# Side-chain changes in a minibinder against a Hydrogenophaga 2Fe-2S protein

The target is a 2Fe-2S iron-sulfur cluster-binding protein from Hydrogenophaga, or possibly one domain of it: MSDITIPTIALTVQPGDRVFDAESGLTLLEALRRAGVLTHACDGGAGCTDACHVFVTEGRKSLSKTTREENERLDAIVGVGAKSRLACRAVLGDQPVTVEMPSFA

The starting design is an 89-residue minibinder: SAEPYKLFRRILRKLIKLRKSKSFEELKERLLEIVEKNPKKRKIMMKQFEDYFNFEYDEDEIANLAIGEEVTEESVKKSIEEFEKLINQ

Co-folded model of the target and the binder:
Amino acid sequence: MSDITIPTIALTVQPGDRVFDAESGLTLLEALRRAGVLTHACDGGAGCTDACHVFVTEGRKSLSKTTREENERLDAIVGVGAKSRLACRAVLGDQPVTVEMPSFA
Amino acid sequence: SAEPYKLFRRILRKLIKLRKSKSFEELKERLLEIVEKNPKKRKIMMKQFEDYFNFEYDEDEIANLAIGEEVTEESVKKSIEEFEKLINQ
Repeated sequence: MSDITIPTIALTVQPGDRVFDAESGLTLLEALRRAGVLTHACDGGAGCTDACHVFVTEGRKSLSKTTREENERLDAIVGVGAKSRLACRAVLGDQPVTVEMPSFA
Repeated sequence: SAEPYKLFRRILRKLIKLRKSKSFEELKERLLEIVEKNPKKRKIMMKQFEDYFNFEYDEDEIANLAIGEEVTEESVKKSIEEFEKLINQ
């Protein structure tokens, strides 16, 4: 009955169809770390690597907008596509999100 | 290396910004003809093409696509020519 709880959304991670509760306002990286899906260190700055690269397959419109700077950094990553985001820069909004972790052959 | 894929993605982003231009379909078709002639890269490049062209962009997203480059029909033609030379090396 409390009206002062932090809203959560369903964060679905592919492959494996795993679903987690994620707090609105977190970066996608922090949400994925809390879920145990990602473990690398990144503060969104100089240390950002391919490990932050995810594909957002559902709910992208609720995420913070992709900036020109993010697109420039994505452009250097092998396998990037239209759905690509850097998890450290994508801030969760109020709608469910599905991400697909990049595969390595 | 990654250089032909990077140039290819840049061309795709430029084409999306020119999607309403008179030359869009001609330039798109020319790009795809080049890709179809390269069996080693065709599978990956066609997947990237479909990924970009099936994606529903809004205007803010389109504004952020082309990274510091002039986007005109002529600049896309030049990029496609550069891409053709690069992919056929």

The site has regions of opposite charge. The target's acidic Asp75 faces Lys6, Arg9, Arg10 and Arg13 on binder helix 1. The target's basic Arg60, Lys61 and Lys65 meet the binder's Asp58, Asp60 and Glu61, in and just before helix 4. A target loop containing Val80, Gly81 and Ala82 offers backbone groups and small nonpolar surfaces, and the binder's Asp51, Tyr52 and Phe55 rest against it.

All structures and outcomes here are computational predictions, not measurements. Each variant is made from the best design so far and compared with it. Below, target residues are labelled as such, and all others belong to the binder.

## K6I and R10E

In helix 1, Lys6 lies against target Asp75 and Arg10 forms a salt bridge with it. For the K6I and R10E variant, the predicted binding affinity declines sharply.

The binder can no longer be placed reliably on the target. Removing two positive charges and adding a negative one beside an aspartate probably turns attraction into repulsion. The starting design stays.

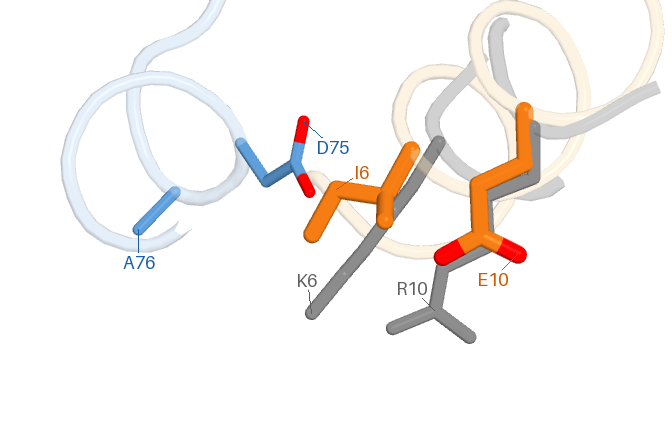
K6I and R10E near target Asp75 and Ala76, with old side chains in gray, new ones in orange and target residues in blue. Here and below, any dashes link polar atoms that lie close in one sampled model; the text follows the consensus of the predictions, so the two can differ.

## D58E

Asp58, in the loop before helix 4, forms a salt bridge with target Lys61. Predicted affinity for the D58E variant goes up.

Glutamate keeps the charge and reaches one carbon farther, yet it only grazes target Lys61 and Lys65, and Arg9 loses its salt bridge to target Asp75. These contacts do not explain the gain. D58E is carried forward.

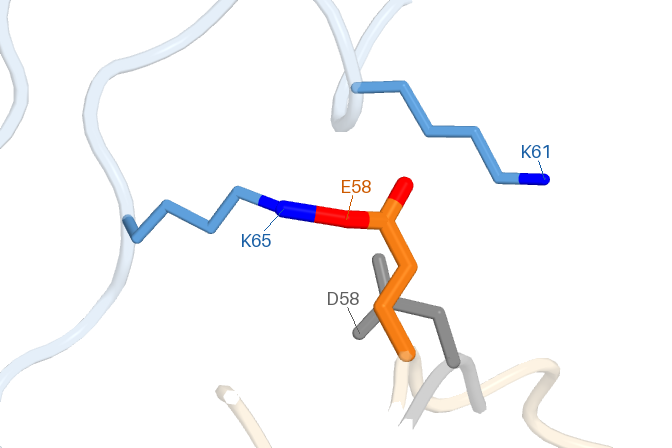
D58E beside target Lys61 and Lys65.

## R9Y and E56R

Arg9 now rests on target Val80, while the loop residue Glu56 hydrogen-bonds to target Arg60 through its backbone. For R9Y with E56R, the computed call is much worse.

Tyr9 lies against target Asp75 and Val80, and Arg56 keeps the backbone bond, but Asp51 loses its hold on target Ala82. Either change could be costly, since one removes positive charge near an acid and the other adds it near an arginine. Neither is kept.

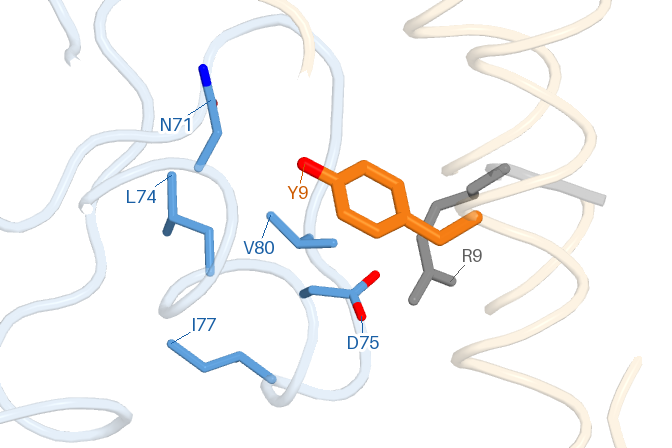
R9Y among target Asn71, Leu74, Asp75 and Val80.

## E58I and E61Q

Glu58 brushes target Lys61 and Lys65, and Glu61 in helix 4 forms a salt bridge with target Arg60. Together, E58I and E61Q are predicted to weaken binding greatly.

Ile58 finds no lasting partner, and Gln61 only skims target Ala82. The binder shifts, gaining contacts through Tyr5, Arg9 and Ile44 but losing those of Glu56 and Asp60. Removing both acids probably loosens its grip on the basic patch, and the pair is dropped.

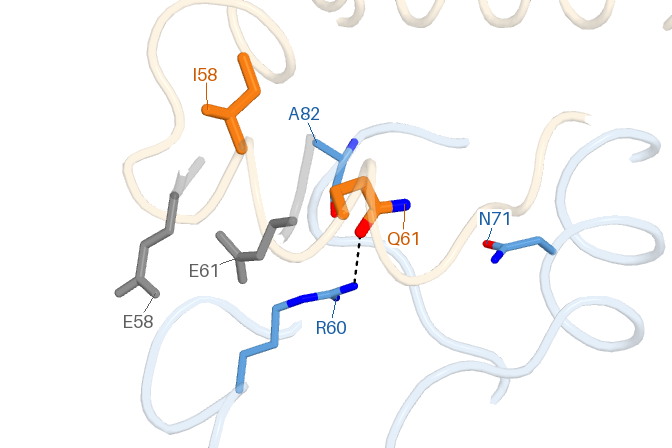
E58I and E61Q with target Arg60, Asn71 and Ala82, the old binder laid onto the new pose.

## F55Y

The loop residue Phe55 nestles against target Arg60, Ala82 and Lys83. The F55Y variant of the binder loses predicted affinity.

Tyr55 adds a hydrogen bond to target Arg60 but gives up contact with target Ala82. A hydroxyl must shed water to enter an interface, and the new bond may not repay that cost. Phe55 stays.

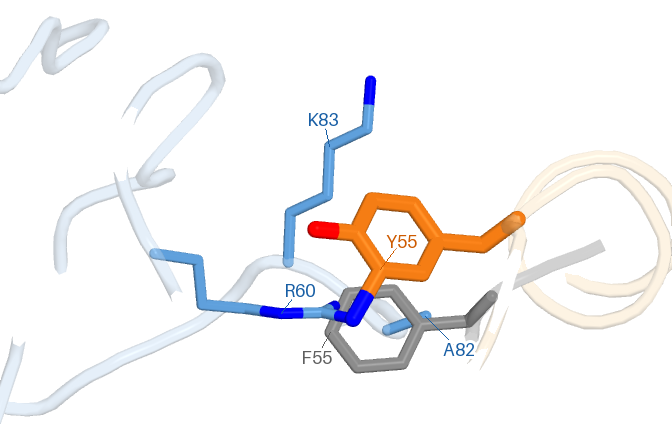
F55Y against target Arg60, Ala82 and Lys83.

## E56L and A66G

The backbone of Glu56 bonds to target Arg60, and Ala66 in helix 4 touches target Asn71 and Glu72. In silico, E56L with A66G should not appreciably alter affinity for the target.

The binder shifts, and the Gly66 backbone hydrogen-bonds to target Arg68 and Asn71. Leu56 has no steady partner, and Asp60 loses its salt bridge to target Lys65. Gains and losses plausibly cancel, and the changes are not kept.

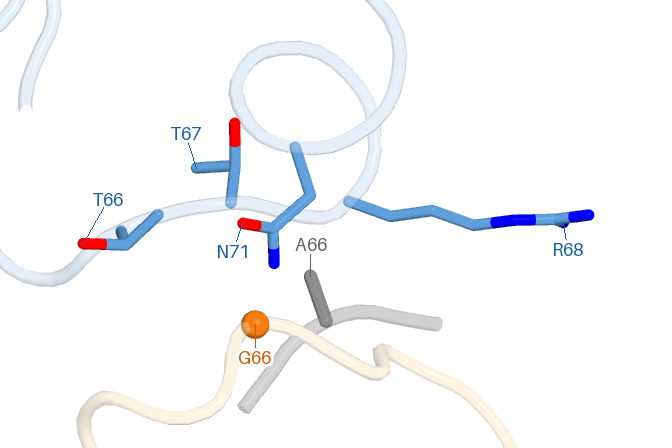
A66G near target Thr66, Thr67, Arg68 and Asn71, the old binder laid onto the new pose.

## R9L and Y52N

Arg9 contacts target Val80, and Tyr52 in helix 3 covers target Gly81 and Ala82. For the R9L and Y52N variant, the modelled affinity declines steeply.

No dependable bound arrangement emerges. Asparagine cannot cover a loop as an aromatic ring does, and leucine removes a charge from helix 1, so either may contribute. Both are discarded.

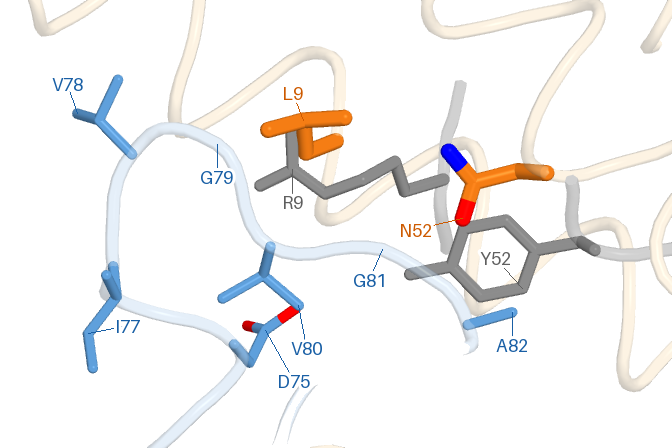
R9L and Y52N beside target Asp75 and the target stretch from Ile77 to Ala82.

## D51S and I67K

Asp51 in helix 3 touches target Ala82 and hydrogen-bonds to its backbone, while the loop residue Ile67 has no steady contact. Predicted affinity for the D51S and I67K variant goes up by a large margin.

Ser51 keeps the hydrogen bond, and Lys67 just reaches target Arg68. The binder shifts so that Tyr5 meets target Val78 and Arg9 hydrogen-bonds to the side chain and backbone of target Asn71. This reseating of helix 1 may underlie the gain, though this variant cannot show which change causes it. Both are carried forward.

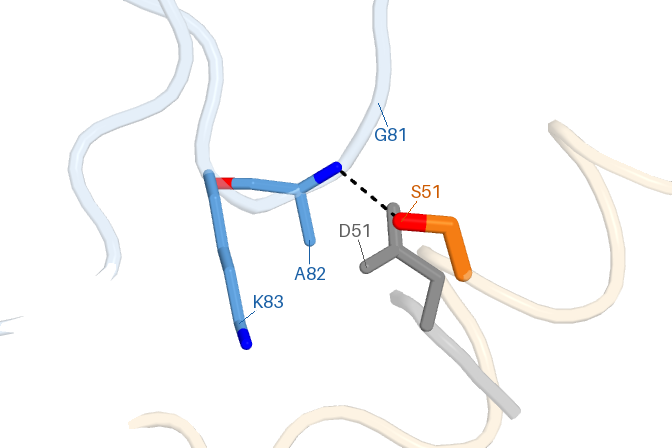
D51S beside target Gly81, Ala82 and Lys83.

## K47M and E58Y

Lys47 in helix 3 has no steady partner, whereas Glu58 now forms a salt bridge with target Lys61. For K47M with E58Y, the prediction comes out much worse.

Met47 remains unengaged. Tyr58 lies against target Arg60 and Lys61 but offers no charge, and Arg9 loses its bonds to target Asn71. The missing acid is a likely cause, although it is not tested alone. Neither change is kept.

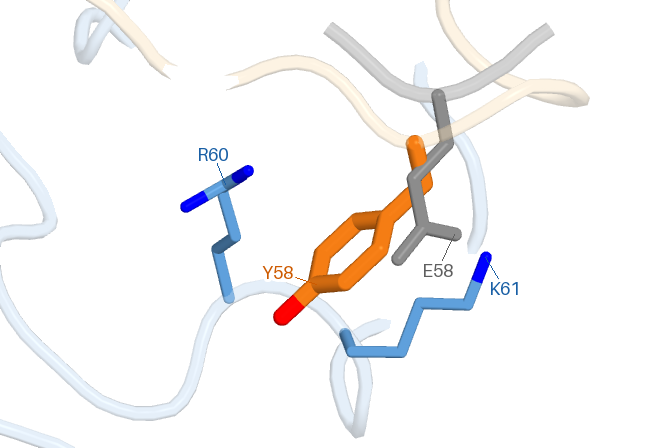
E58Y next to target Arg60 and Lys61.

## A2K and Y57F

Both positions lie in loops, where Ala2 grazes target Ala76 and Tyr57 grazes target Ala82. The expected effect of A2K with Y57F is to strengthen binding.

Phe57 settles against target Ala82, while Lys2 makes no lasting contact. Losing the hydroxyl may let the ring sit closer, and lysine may add distant attraction to the acidic region. Their shares cannot be separated, and both are carried forward.

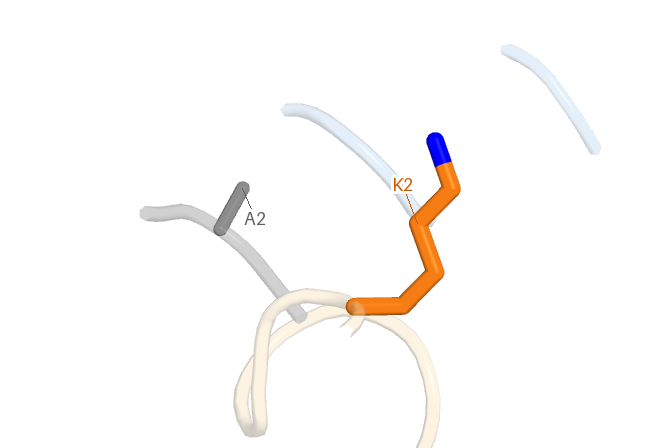
A2K, the old binder laid onto the new pose, with no target residue close enough to draw.

## S51D

Ser51 hydrogen-bonds to the backbone of target Ala82, and this change restores the original aspartate. The S51D variant roughly keeps its predicted affinity.

Asp51 makes the same bond, so either small polar residue seems adequate. This points to I67K as the likelier source of the earlier large gain, although the binder has changed since then. Ser51 stays.

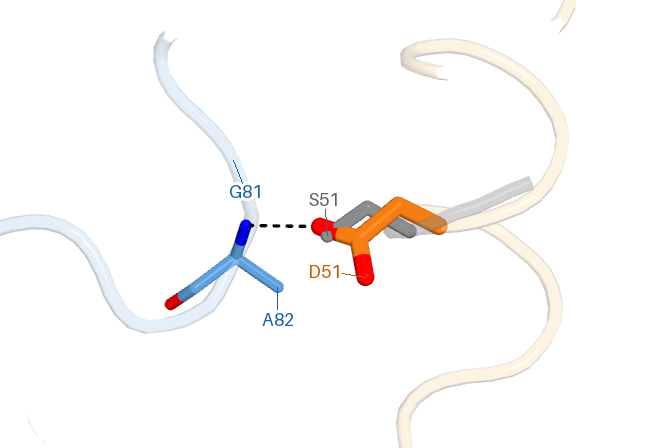
S51D beside target Gly81 and Ala82.

## E3S

Glu3, in the loop before helix 1, has no regular contact with the target. In silico, E3S should leave affinity about where it is.

Ser3 has no partner either, which probably explains why the change matters so little. It is not adopted.

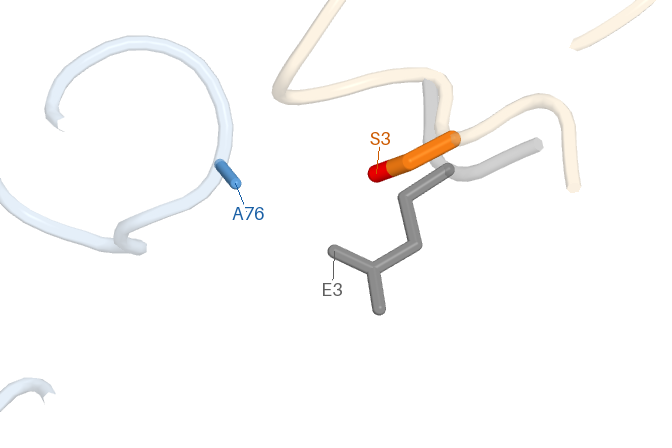
E3S with target Ala76.

## R10A

Arg10 in helix 1 rests against target Asp75, now without a salt bridge. For the R10A variant, the computed affinity declines.

Alanine scarcely reaches the aspartate, and new contacts from Lys2, Arg9 and Gln48 do not compensate. Arginine probably supplies useful reach and positive charge even without direct pairing. Arg10 stays.

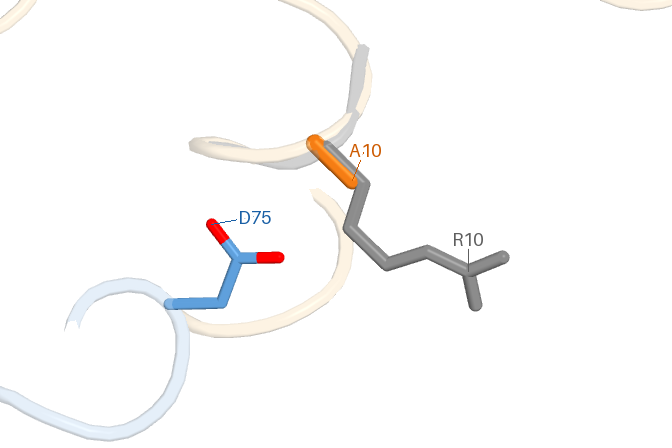
R10A facing target Asp75.

## S51D and F55Y

Ser51 bonds to the backbone of target Ala82, and Phe55 sits against target Arg60, Ala82 and Lys83. Predicted affinity for the S51D and F55Y variant goes down sharply.

Both positions keep their contacts, and Tyr55 again bonds to target Arg60. However, Tyr5 leaves target Val78, Arg9 leaves target Leu74, and Tyr52 loses its bond to the backbone of target Gly81. The single changes make tyrosine the main suspect, with aspartate perhaps compounding the cost. The pair is dropped.

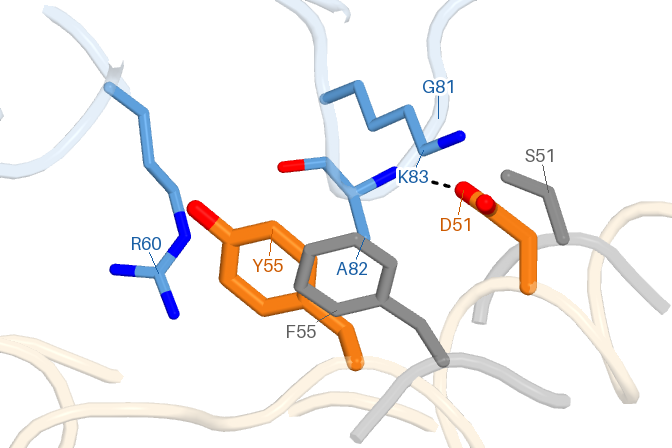
S51D and F55Y with target Arg60, Gly81, Ala82 and Lys83.

## K6E and R9E

Lys6 touches target Asp75. Arg9 forms a salt bridge with that aspartate, bonds to target Asn71 and lies against target Leu74. For K6E with R9E, the computed call is far worse.

The binder has no reliable position on the target. As with K6I and R10E, acid placed opposite target Asp75 probably repels it. Neither change is kept.

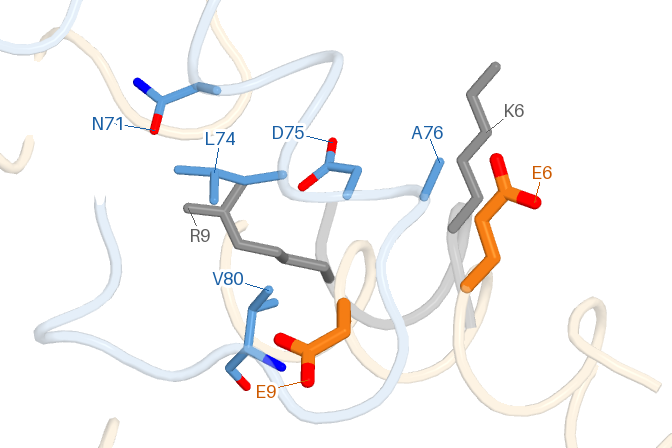
K6E and R9E near target Asn71, Leu74 and Asp75.

## K6P and E61Q

Lys6 lies against target Asp75, and Glu61 pairs with target Arg60. K6P with E61Q is expected to weaken binding greatly.

Pro6 still touches the aspartate, but it has no charge and may distort helix 1. Gln61 only brushes target Arg60, without a salt bridge. Both charged regions are affected, so the blame cannot be assigned to one change. Both are discarded.

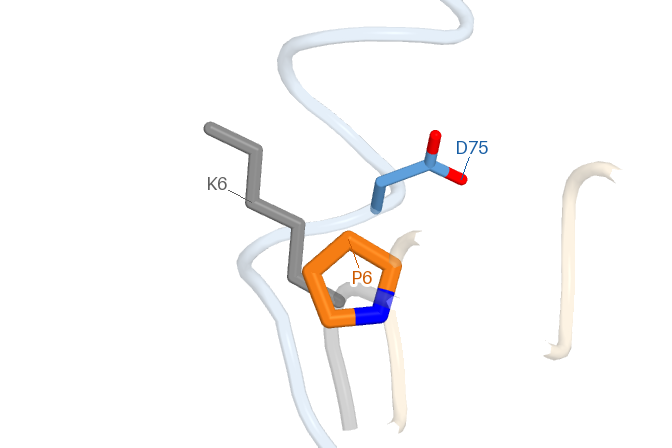
K6P beside target Asp75.

## Q48M

Gln48 in helix 3 hydrogen-bonds to the backbone of target Val80. The Q48M variant loses affinity in the prediction.

Met48 rests on target Gly79 and Val80 but cannot replace the amide's bond. Tyr52 also loses its bond to target Gly81, and Arg13 its salt bridge to target Asp75. The exposed backbone seems to prefer a polar partner here, and Gln48 stays.

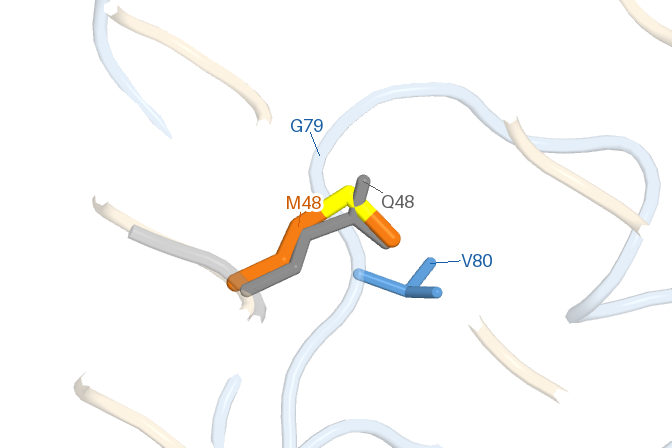
Q48M against target Gly79 and Val80.

## The final design

The best design overall is the one reached with A2K and Y57F: SKEPYKLFRRILRKLIKLRKSKSFEELKERLLEIVEKNPKKRKIMMKQFESYFNFEFEEDEIANLAKGEEVTEESVKKSIEEFEKLINQ

It carries A2K, D51S, Y57F, D58E and I67K. Its interface is modelled with confidence, and it is predicted to bind far better than the starting design.

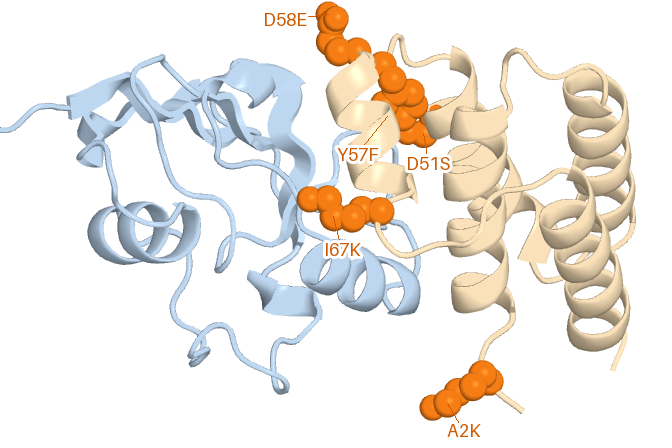
The whole final complex, with the target in pale blue, the binder in pale orange and side chains that differ from the start as orange spheres.

## What this target wants from a binder

The predictions favor long, positive side chains at binder positions 6, 9, 10 and 13, around target Asp75 and Asn71. They also favor glutamates at 58 and 61, facing target Lys61 and Arg60 respectively. Much of this evidence comes from paired changes, and among these positions only 10 and 58 are tested alone.

Along the target loop from Val78 to Lys83, the favored design combines backbone hydrogen bonds with close packing. Gln48, Tyr52 and either serine or aspartate at 51 supply the bonds, while Tyr5, Ile44, Tyr52, Phe55 and Phe57 cover the surface. Lysine at 67 appears worth keeping despite its slight contact.

The predictions disfavor acids opposite target Asp75, loss of the acids facing the basic patch, tyrosine at 55 and methionine at 48. An added local contact can accompany a poorer prediction, so each change is best judged across the whole interface.